# Side-chain replacements in a minibinder against a Deinococcus VRR-NUC protein

The starting design was a helical minibinder of 65 residues that lay with its second and third helices against the target, a VRR-NUC domain-containing protein from Deinococcus.

Target sequence: MPFDETFLREYRRKHPHLFPEEAQPSPPPAPAPPRDNGYPDEAAFQVAAVRELTALGWHVQESYKGSRRGGSVYMTVGWPDLVLYLPDGRRRLWFAELKQPGNKPSDDQLACHARLRAAGFRVVVAYTLAELLAAEQEERA

Starting binder sequence: MRELTEEQKERLRTSKDLLDSIAVFREVDGDYSAEDIAAQIQALRTAKDGDDKVARFEAVRRARQ

In silico complex, binder last:
Amino acid sequence: MPFDETFLREYRRKHPHLFPEEAQPSPPPAPAPPRDNGYPDEAAFQVAAVRELTALGWHVQESYKGSRRGGSVYMTVGWPDLVLYLPDGRRRLWFAELKQPGNKPSDDQLACHARLRAAGFRVVVAYTLAELLAAEQEERA
Amino acid sequence: MRELTEEQKERLRTSKDLLDSIAVFREVDGDYSAEDIAAQIQALRTAKDGDDKVARFEAVRRARQ
């Protein structure tokens, strides 16, 4: 019995004999899935992400991607690209993994994200700047 | 500031994962901030050996008390 537009649209689609003047127009083509996020590679995406998050007041640590052989004995496999926090005395600290569309987090990254989440940290995987900024708005609230 | 126990120092010294080191931090500094966690992450990720991990962990705590 809902009268909202979504219900009415589905009802007309399922009962075409009741709406002959709206009889089955070809559906518009489904939008193609996004092929890129406007950046040529992850490095460019990360530069833009860091700039936007910093402009919004976040402190941003870009994670170390690796070490020289023998230069560090401390490496966390799959560690997220960004550590983000507000220095306001609250415990607003979260992690972001940035990926170009079409790439997935590695198995090592997925395992690291699961451990971080089990420890109570939010980890966001973002493929576009809009996704990242939407997550930022949720964290800021 | 609470001193690290020898067991906690050994856990830091032998840890292979930043999250293990953060667990030690939460045990000794229950009233920590996001900035305290971030400072430890920054300091520990380039430690040269286990003794350096302990030294860096303690130095960050002292600087932030």

Helix 2 set Leu18, Leu19 and Ile22 against a hydrophobic surface formed by target Trp79, Leu116 and Phe121, while binder Asp17 and Asp20 made salt bridges with target Arg115. Helix 3 crossed the target's strands at Tyr85, Leu93 and Phe95, and the following loop and helix 4 met a target loop at Val73 and Tyr74. All structures and binding changes described here were computed, not measured.

## Leu18Ser

Binder Leu18, in helix 2, rested against target Trp79 and hydrogen-bonded through its backbone to target Thr76. Serine brought a large predicted loss relative to the starting design. The binder could no longer be placed reliably, probably because a small polar side chain cannot cover the indole ring as leucine did.

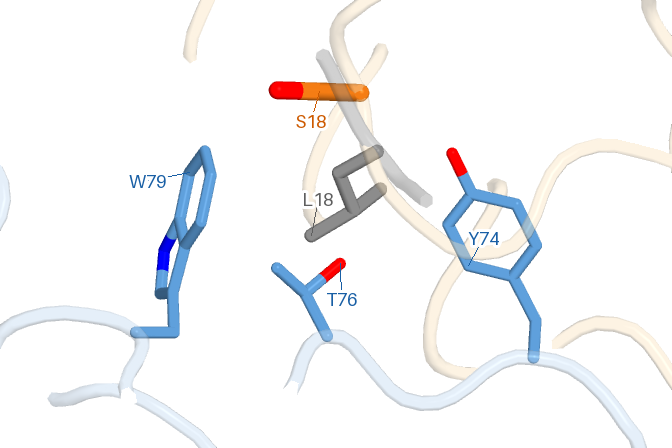
Leu18Ser laid onto the earlier pose, with the old side chain gray, the new one orange, and target Tyr74, Thr76 and Trp79 blue. Each close-up shows one of several predicted models, with close polar atoms joined by dashes; the discussion ignores those that don't recur across predictions.

## Glu35Leu

In helix 3, binder Glu35 lay along target Tyr85 and Pro87. With leucine, predicted binding was much weaker, and no dependable complex emerged. This strand-to-loop junction may suit a flexible chain with a polar tip better than a branched hydrocarbon.

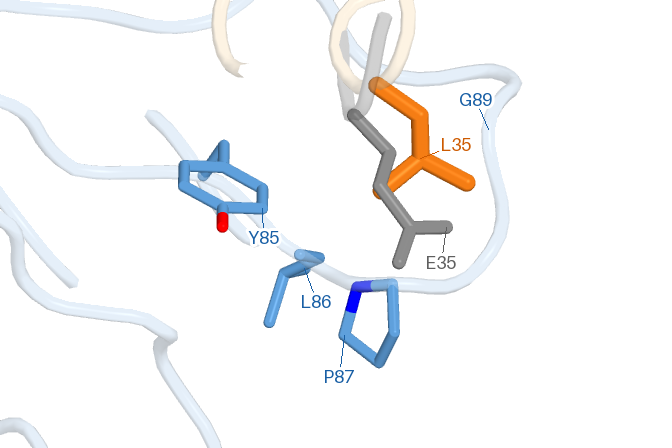
Glu35Leu beside target Tyr85, Leu86 and Pro87.

## Ala39Val

Binder Ala39, also in helix 3, only grazed target Gln61. Valine was predicted to be strongly deleterious. It kept that marginal contact, but binder Gly30 and Tyr32 lost interactions with target Arg91, and binder Ile41 left target Phe95. A β-branched residue, less comfortable in a helix, may have disturbed how helix 3 sat.

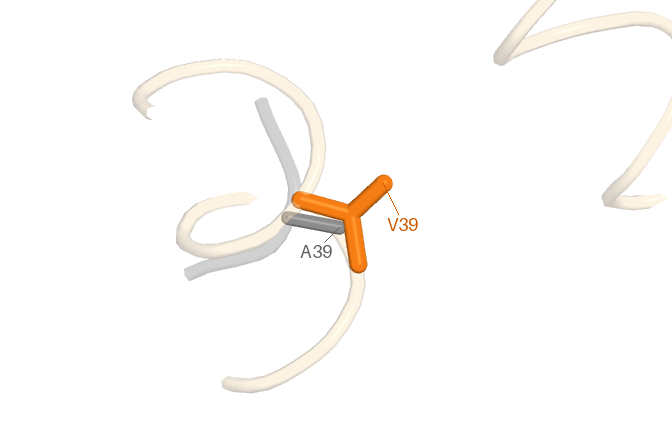
Ala39Val, with no target residue close enough to draw.

## Ala38Gly

Binder Ala38 sat against target Tyr85, its backbone hydrogen-bonded to target Gln61. The predicted effect of glycine was sharply negative, leaving the binding mode uncertain. Removing the methyl group probably cost both a close fit against the ring and some stability in helix 3.

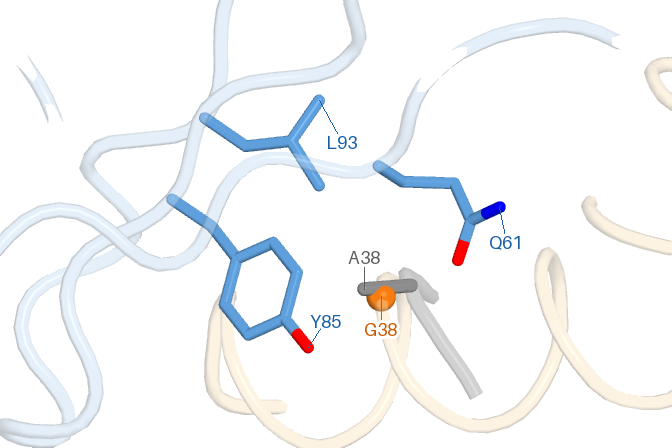
Ala38Gly among target Gln61, Tyr85 and Leu93.

## Lys48Met

From the loop after helix 3, binder Lys48 brushed target Gly71 and Val73. Methionine produced a large predicted loss and no trustworthy placement. The replacement removed a charge, but such slight contacts did not explain the result.

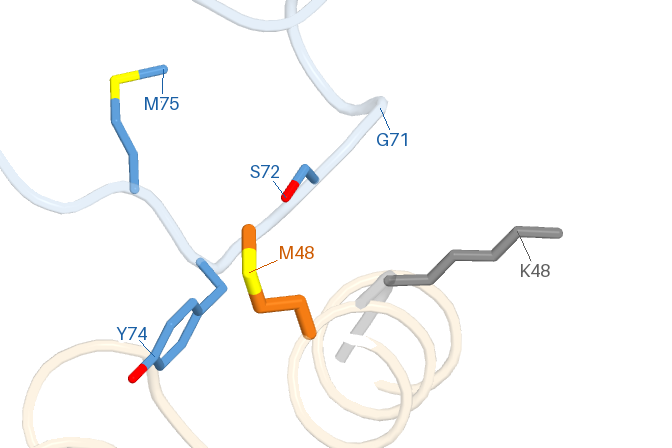
Lys48Met overlaid on the earlier pose near target Gly71, Ser72 and Tyr74.

## Thr46Arg

Binder Thr46, at the end of helix 3, made only a glancing contact with target Ser72. Arginine was predicted to be neutral, so the starting design remained the running best. The new residue hydrogen-bonded to target Tyr64, a benefit perhaps offset by the cost of ordering and desolvating a long charged chain.

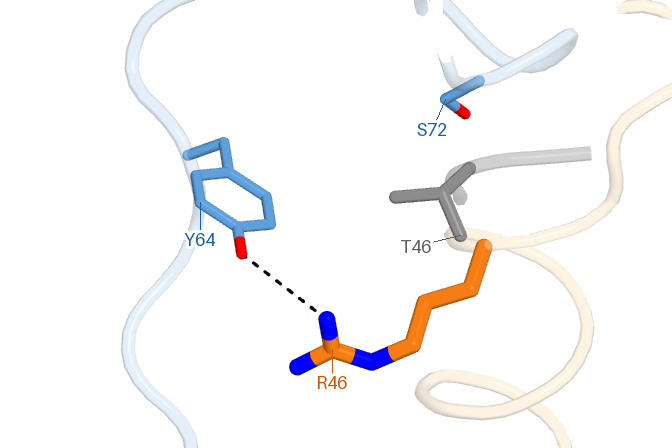
Thr46Arg with target Tyr64 and Ser72.

## Leu19Lys

Binder Leu19 nestled against target Arg115 and Leu116. Predicted binding became far weaker with lysine, and the pose was unresolved. The likely trouble was a positive charge entering a hydrophobic site beside an arginine.

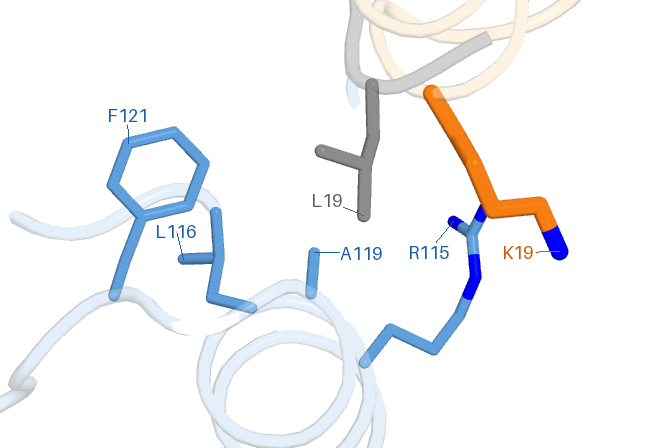
Leu19Lys laid onto the earlier pose beside target Arg115, Leu116 and Phe121.

## Arg26Pro

Binder Arg26 leaned on target Phe121 and hydrogen-bonded to the backbone of target Ala119. Proline had a strongly negative predicted effect. No convincing arrangement was found, plausibly because proline lacks arginine's reach and hydrogen-bond donors and would also strain helix 2.

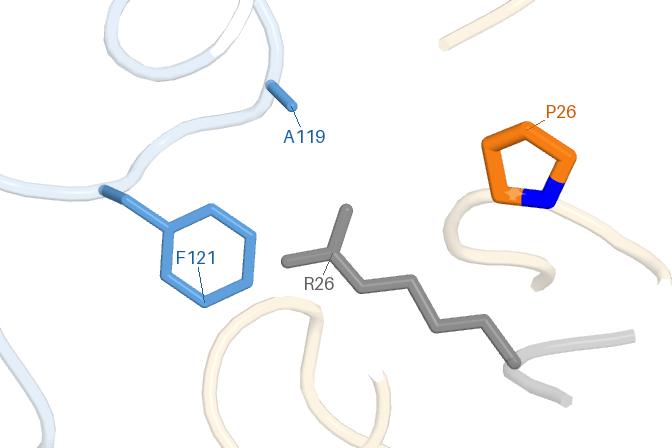
Arg26Pro superimposed on the earlier pose near target Ala119 and Phe121.

## Asp31Arg

Binder Asp31, in the loop between helices 2 and 3, lay just within reach of target Arg91. Reversing its charge with arginine was predicted to be highly deleterious. Repulsion from Arg91 was a plausible cause, although there was no reliable structure to support it.

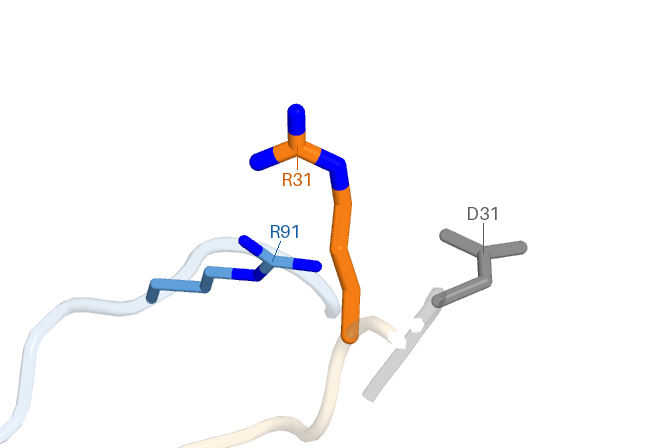
Asp31Arg overlaid on the earlier pose beside target Arg91.

## Leu44Ala

Binder Leu44, in helix 3, had no consistent contact with the target. Alanine gave a predicted gain, and this design became the running best. Ala44 lightly touched target Ser72 and Tyr74. Hydrogen bonds appeared from the backbone of binder Arg13 to target Tyr74 and from binder Asp17 to target Thr76, while binder Asp20 lost its salt bridge. Less bulk may have let the target loop settle closer.

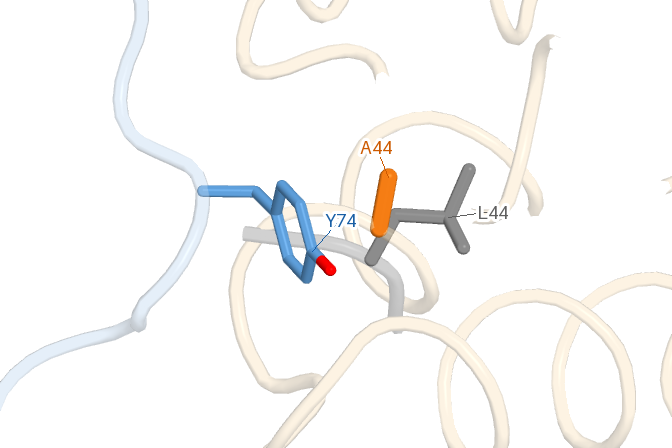
Leu44Ala next to target Tyr74.

## Phe25Leu

Binder Phe25, in helix 2, made no lasting target contact. With leucine there, predicted binding was stronger than with Leu44Ala alone, and both replacements were carried forward. Leu25 also stayed clear of the target, and the hydrogen bond from binder Arg13 disappeared. The contacts did not account for the gain; altered packing within the binder was one possibility.

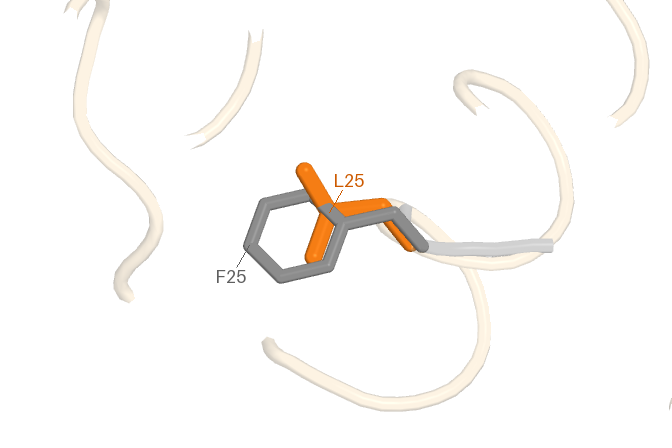
Phe25Leu, with no target residue near enough to show.

## Arg45Trp

In the running best, binder Arg45 in helix 3 touched target Met75 and hydrogen-bonded to the backbone of target Glu62. A large predicted loss followed its replacement by tryptophan. Trp45 lay against target Ser63 and Tyr64 and made a backbone hydrogen bond to target Arg68. Binder Asp20 regained its salt bridge, but binder Ile22 left target Phe121. The new contacts apparently could not make up for those of the arginine.

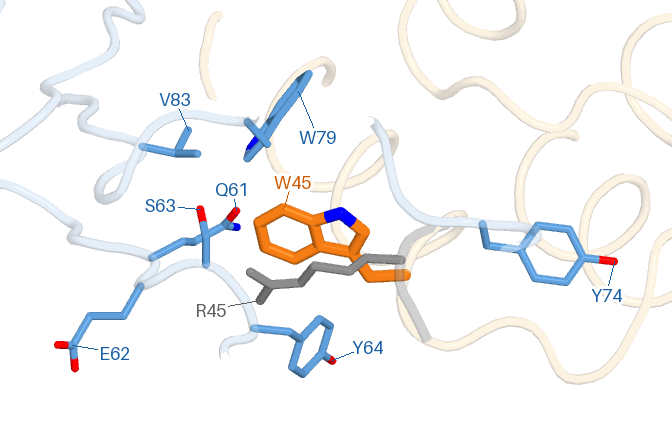
Arg45Trp among target residues including Glu62, Ser63 and Tyr64.

## Gln40Leu

Binder Gln40, in helix 3, had no regular partner on the target. Leucine was predicted to be beneficial and joined Leu44Ala and Phe25Leu in the running best. Leu40 found no partner either, yet binder Leu18 gained a backbone-to-backbone hydrogen bond with target Tyr74. Target Thr76 gained packing from binder Asp17 and a hydrogen bond from the backbone of binder Leu19. Binder Ile22 and Ala34 lost contact with target Phe121 and Arg91, respectively. The effect was presumably indirect, perhaps a better seating of the start of helix 2.

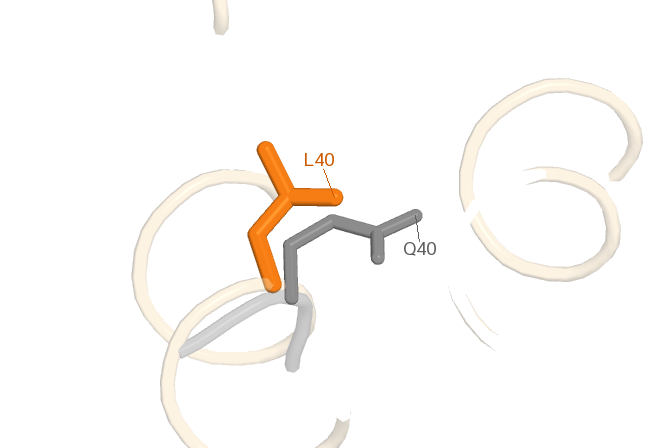
Gln40Leu, with no target residue within drawing distance.

## Arg26Asp

Binder Arg26 still engaged target Phe121 and the backbone of target Ala119. The predicted effect of aspartate was negative. Asp26 held no persistent contact and binder Leu19 lost its packing against target Thr76, although binder Tyr32 and Ala34 picked up target Arg91. Like proline, aspartate probably failed to supply a long hydrogen-bond donor.

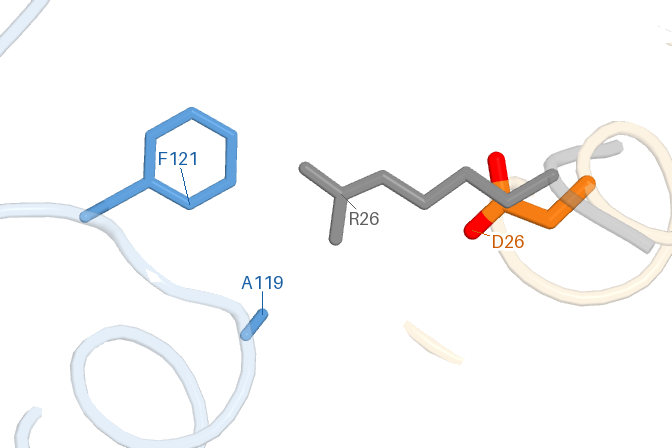
Arg26Asp with target Ala119 and Phe121.

## Asp49Glu

Binder Asp49, in the loop before helix 4, skimmed target Tyr74. Lengthening it to glutamate made predicted binding much weaker. Glu49 grazed target Ser72 instead, and binder Ala44 met target Tyr74. Binder Leu18 lost its bond to target Tyr74 and its contact with target Met75, and binder Leu19 lost its bond to target Thr76. With charge unchanged, the likelier cause was altered geometry along this target loop.

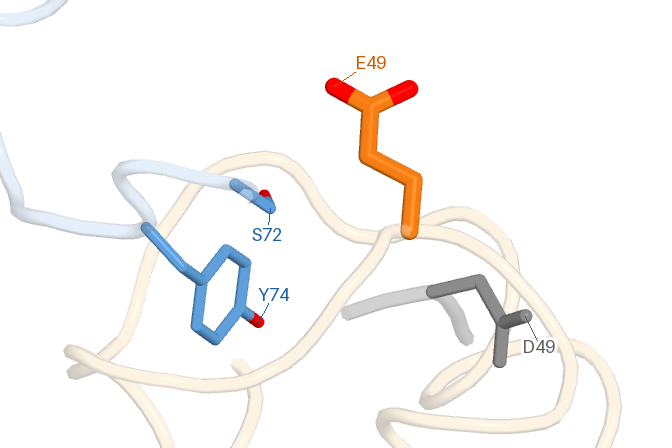
Asp49Glu near target Ser72 and Tyr74.

## Leu18Glu

By now binder Leu18 lay against target Met75 and Trp79, with backbone hydrogen bonds to target Tyr74 and Thr76. Glutamate was predicted to be severely deleterious, and the binder had no well-defined position. Together with serine, this suggested that the site needed a nonpolar side chain.

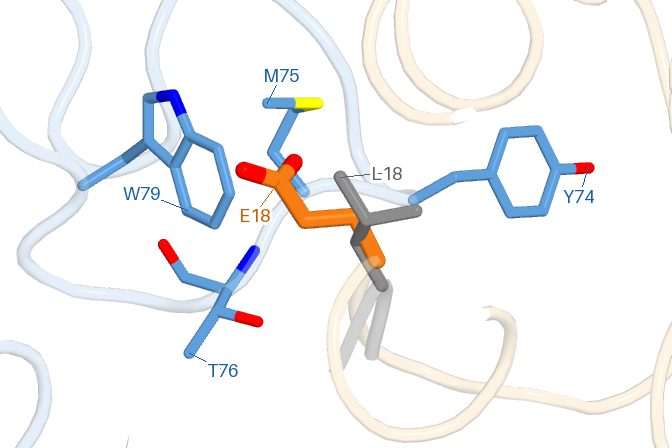
Leu18Glu laid onto the earlier pose by target Tyr74, Met75, Thr76 and Trp79.

## Leu19Ile

Binder Leu19 fitted among target Thr76, Trp79, Arg115 and Leu116. Its isomer isoleucine gave a predicted loss. Ile19 kept the last three partners, but the pose shifted: binder Asp17 and Ile19 lacked the contacts with target Thr76, and binder Leu18 lost its bond to target Tyr74. Shape, as well as hydrophobicity, seemed to matter.

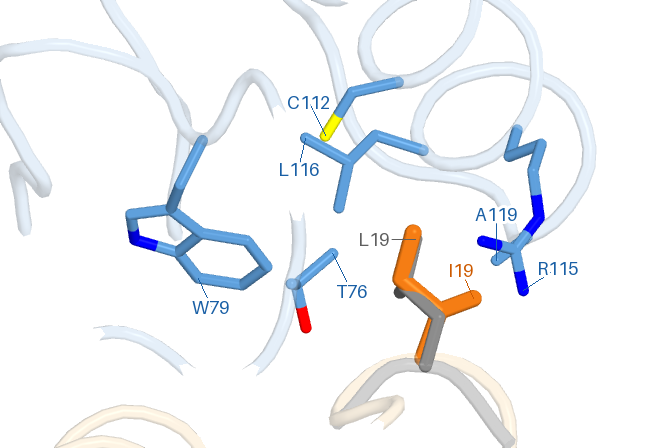
Leu19Ile among target Thr76, Trp79, Arg115 and Leu116.

## Leu19Tyr

The same binder leucine, between target Trp79 and the helix bearing target Arg115 and Leu116, was next changed to tyrosine. The predicted loss was large, and no credible pose remained. The phenol ring was probably too bulky and polar for a site that preferred leucine to both lysine and isoleucine.

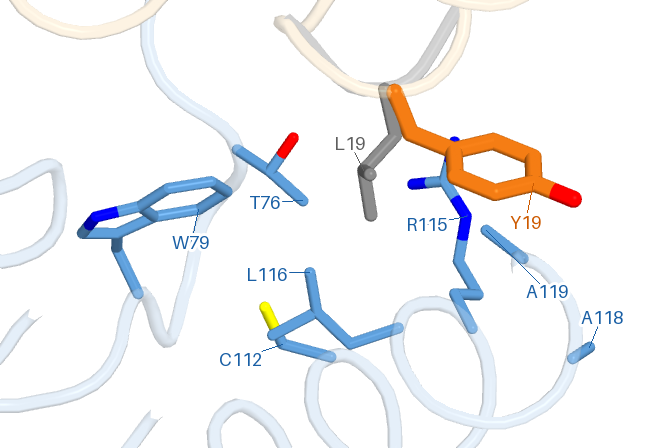
Leu19Tyr overlaid on the earlier pose among target Trp79, Arg115 and Leu116.

## Gly50Ile

Binder Gly50, at the start of helix 4, hydrogen-bonded through its backbone to target Tyr74. Isoleucine had a markedly negative predicted effect, far below the running best. Ile50 made no stable target contact, and binder Leu18 and Leu19 lost the same interactions as with Asp49Glu. Added bulk may have displaced the tyrosine and its loop.

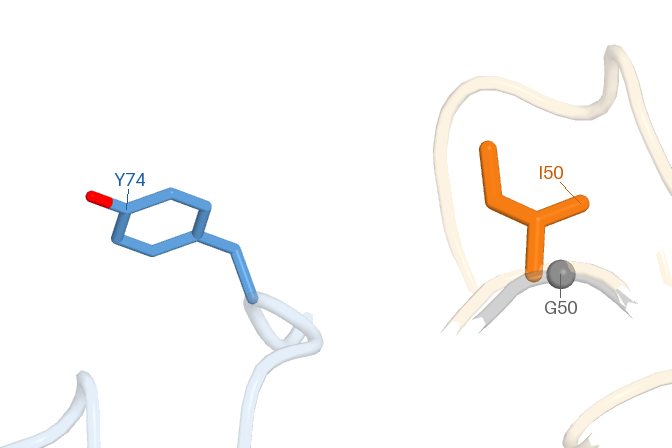
Gly50Ile beside target Tyr74.

## Phe25Leu + Gln40Leu + Leu44Ala

The best design overall carried Phe25Leu + Gln40Leu + Leu44Ala. Its predicted binding was much stronger than that of the starting design, and its interface was modelled with confidence. None of the replaced residues had been in steady contact with the target.

Final binder sequence: MRELTEEQKERLRTSKDLLDSIAVLREVDGDYSAEDIAALIQAARTAKDGDDKVARFEAVRRARQ

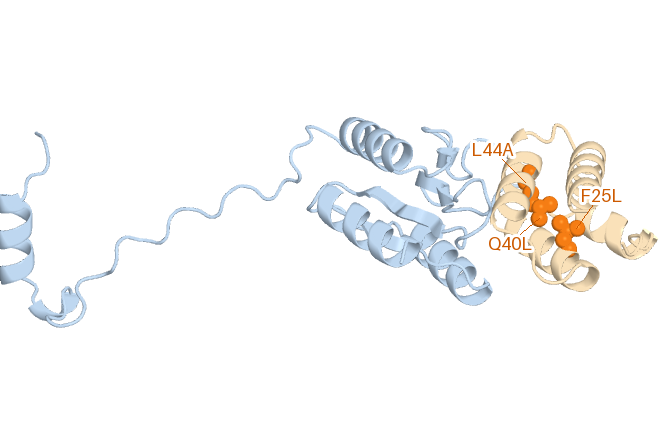
The whole final complex, with the target pale blue, the binder pale orange and the side chains of Phe25Leu + Gln40Leu + Leu44Ala as orange spheres.

## What this target wants from a binder

In helix 2, the predictions favored leucine at binder positions 18 and 19, covering target Trp79 and its neighbors while their backbones bonded to target Tyr74 and Thr76. Acidic Asp17 and Asp20 flanked them and paired with target Arg115, though neither was varied. Arginine was preferred at binder position 26, reaching target Ala119 and Phe121.

In helix 3, the predictions favored Glu35 and a small Ala38 against target Tyr85, and arginine over tryptophan at position 45. Binder Ile37 and Ile41, also never varied, supplied hydrophobic cover for the target's strands. The predicted gains came from beside or behind this surface, with alanine at binder position 44 and leucine at 25 and 40.

The predictions disfavored polar or reshaped side chains at binder positions 18 and 19, proline or aspartate at 26, arginine at 31, leucine at 35, glycine at 38 and valine at 39. They also favored leaving binder Lys48, Asp49 and Gly50 alone, since near target Tyr74 even one added methylene brought a large predicted loss.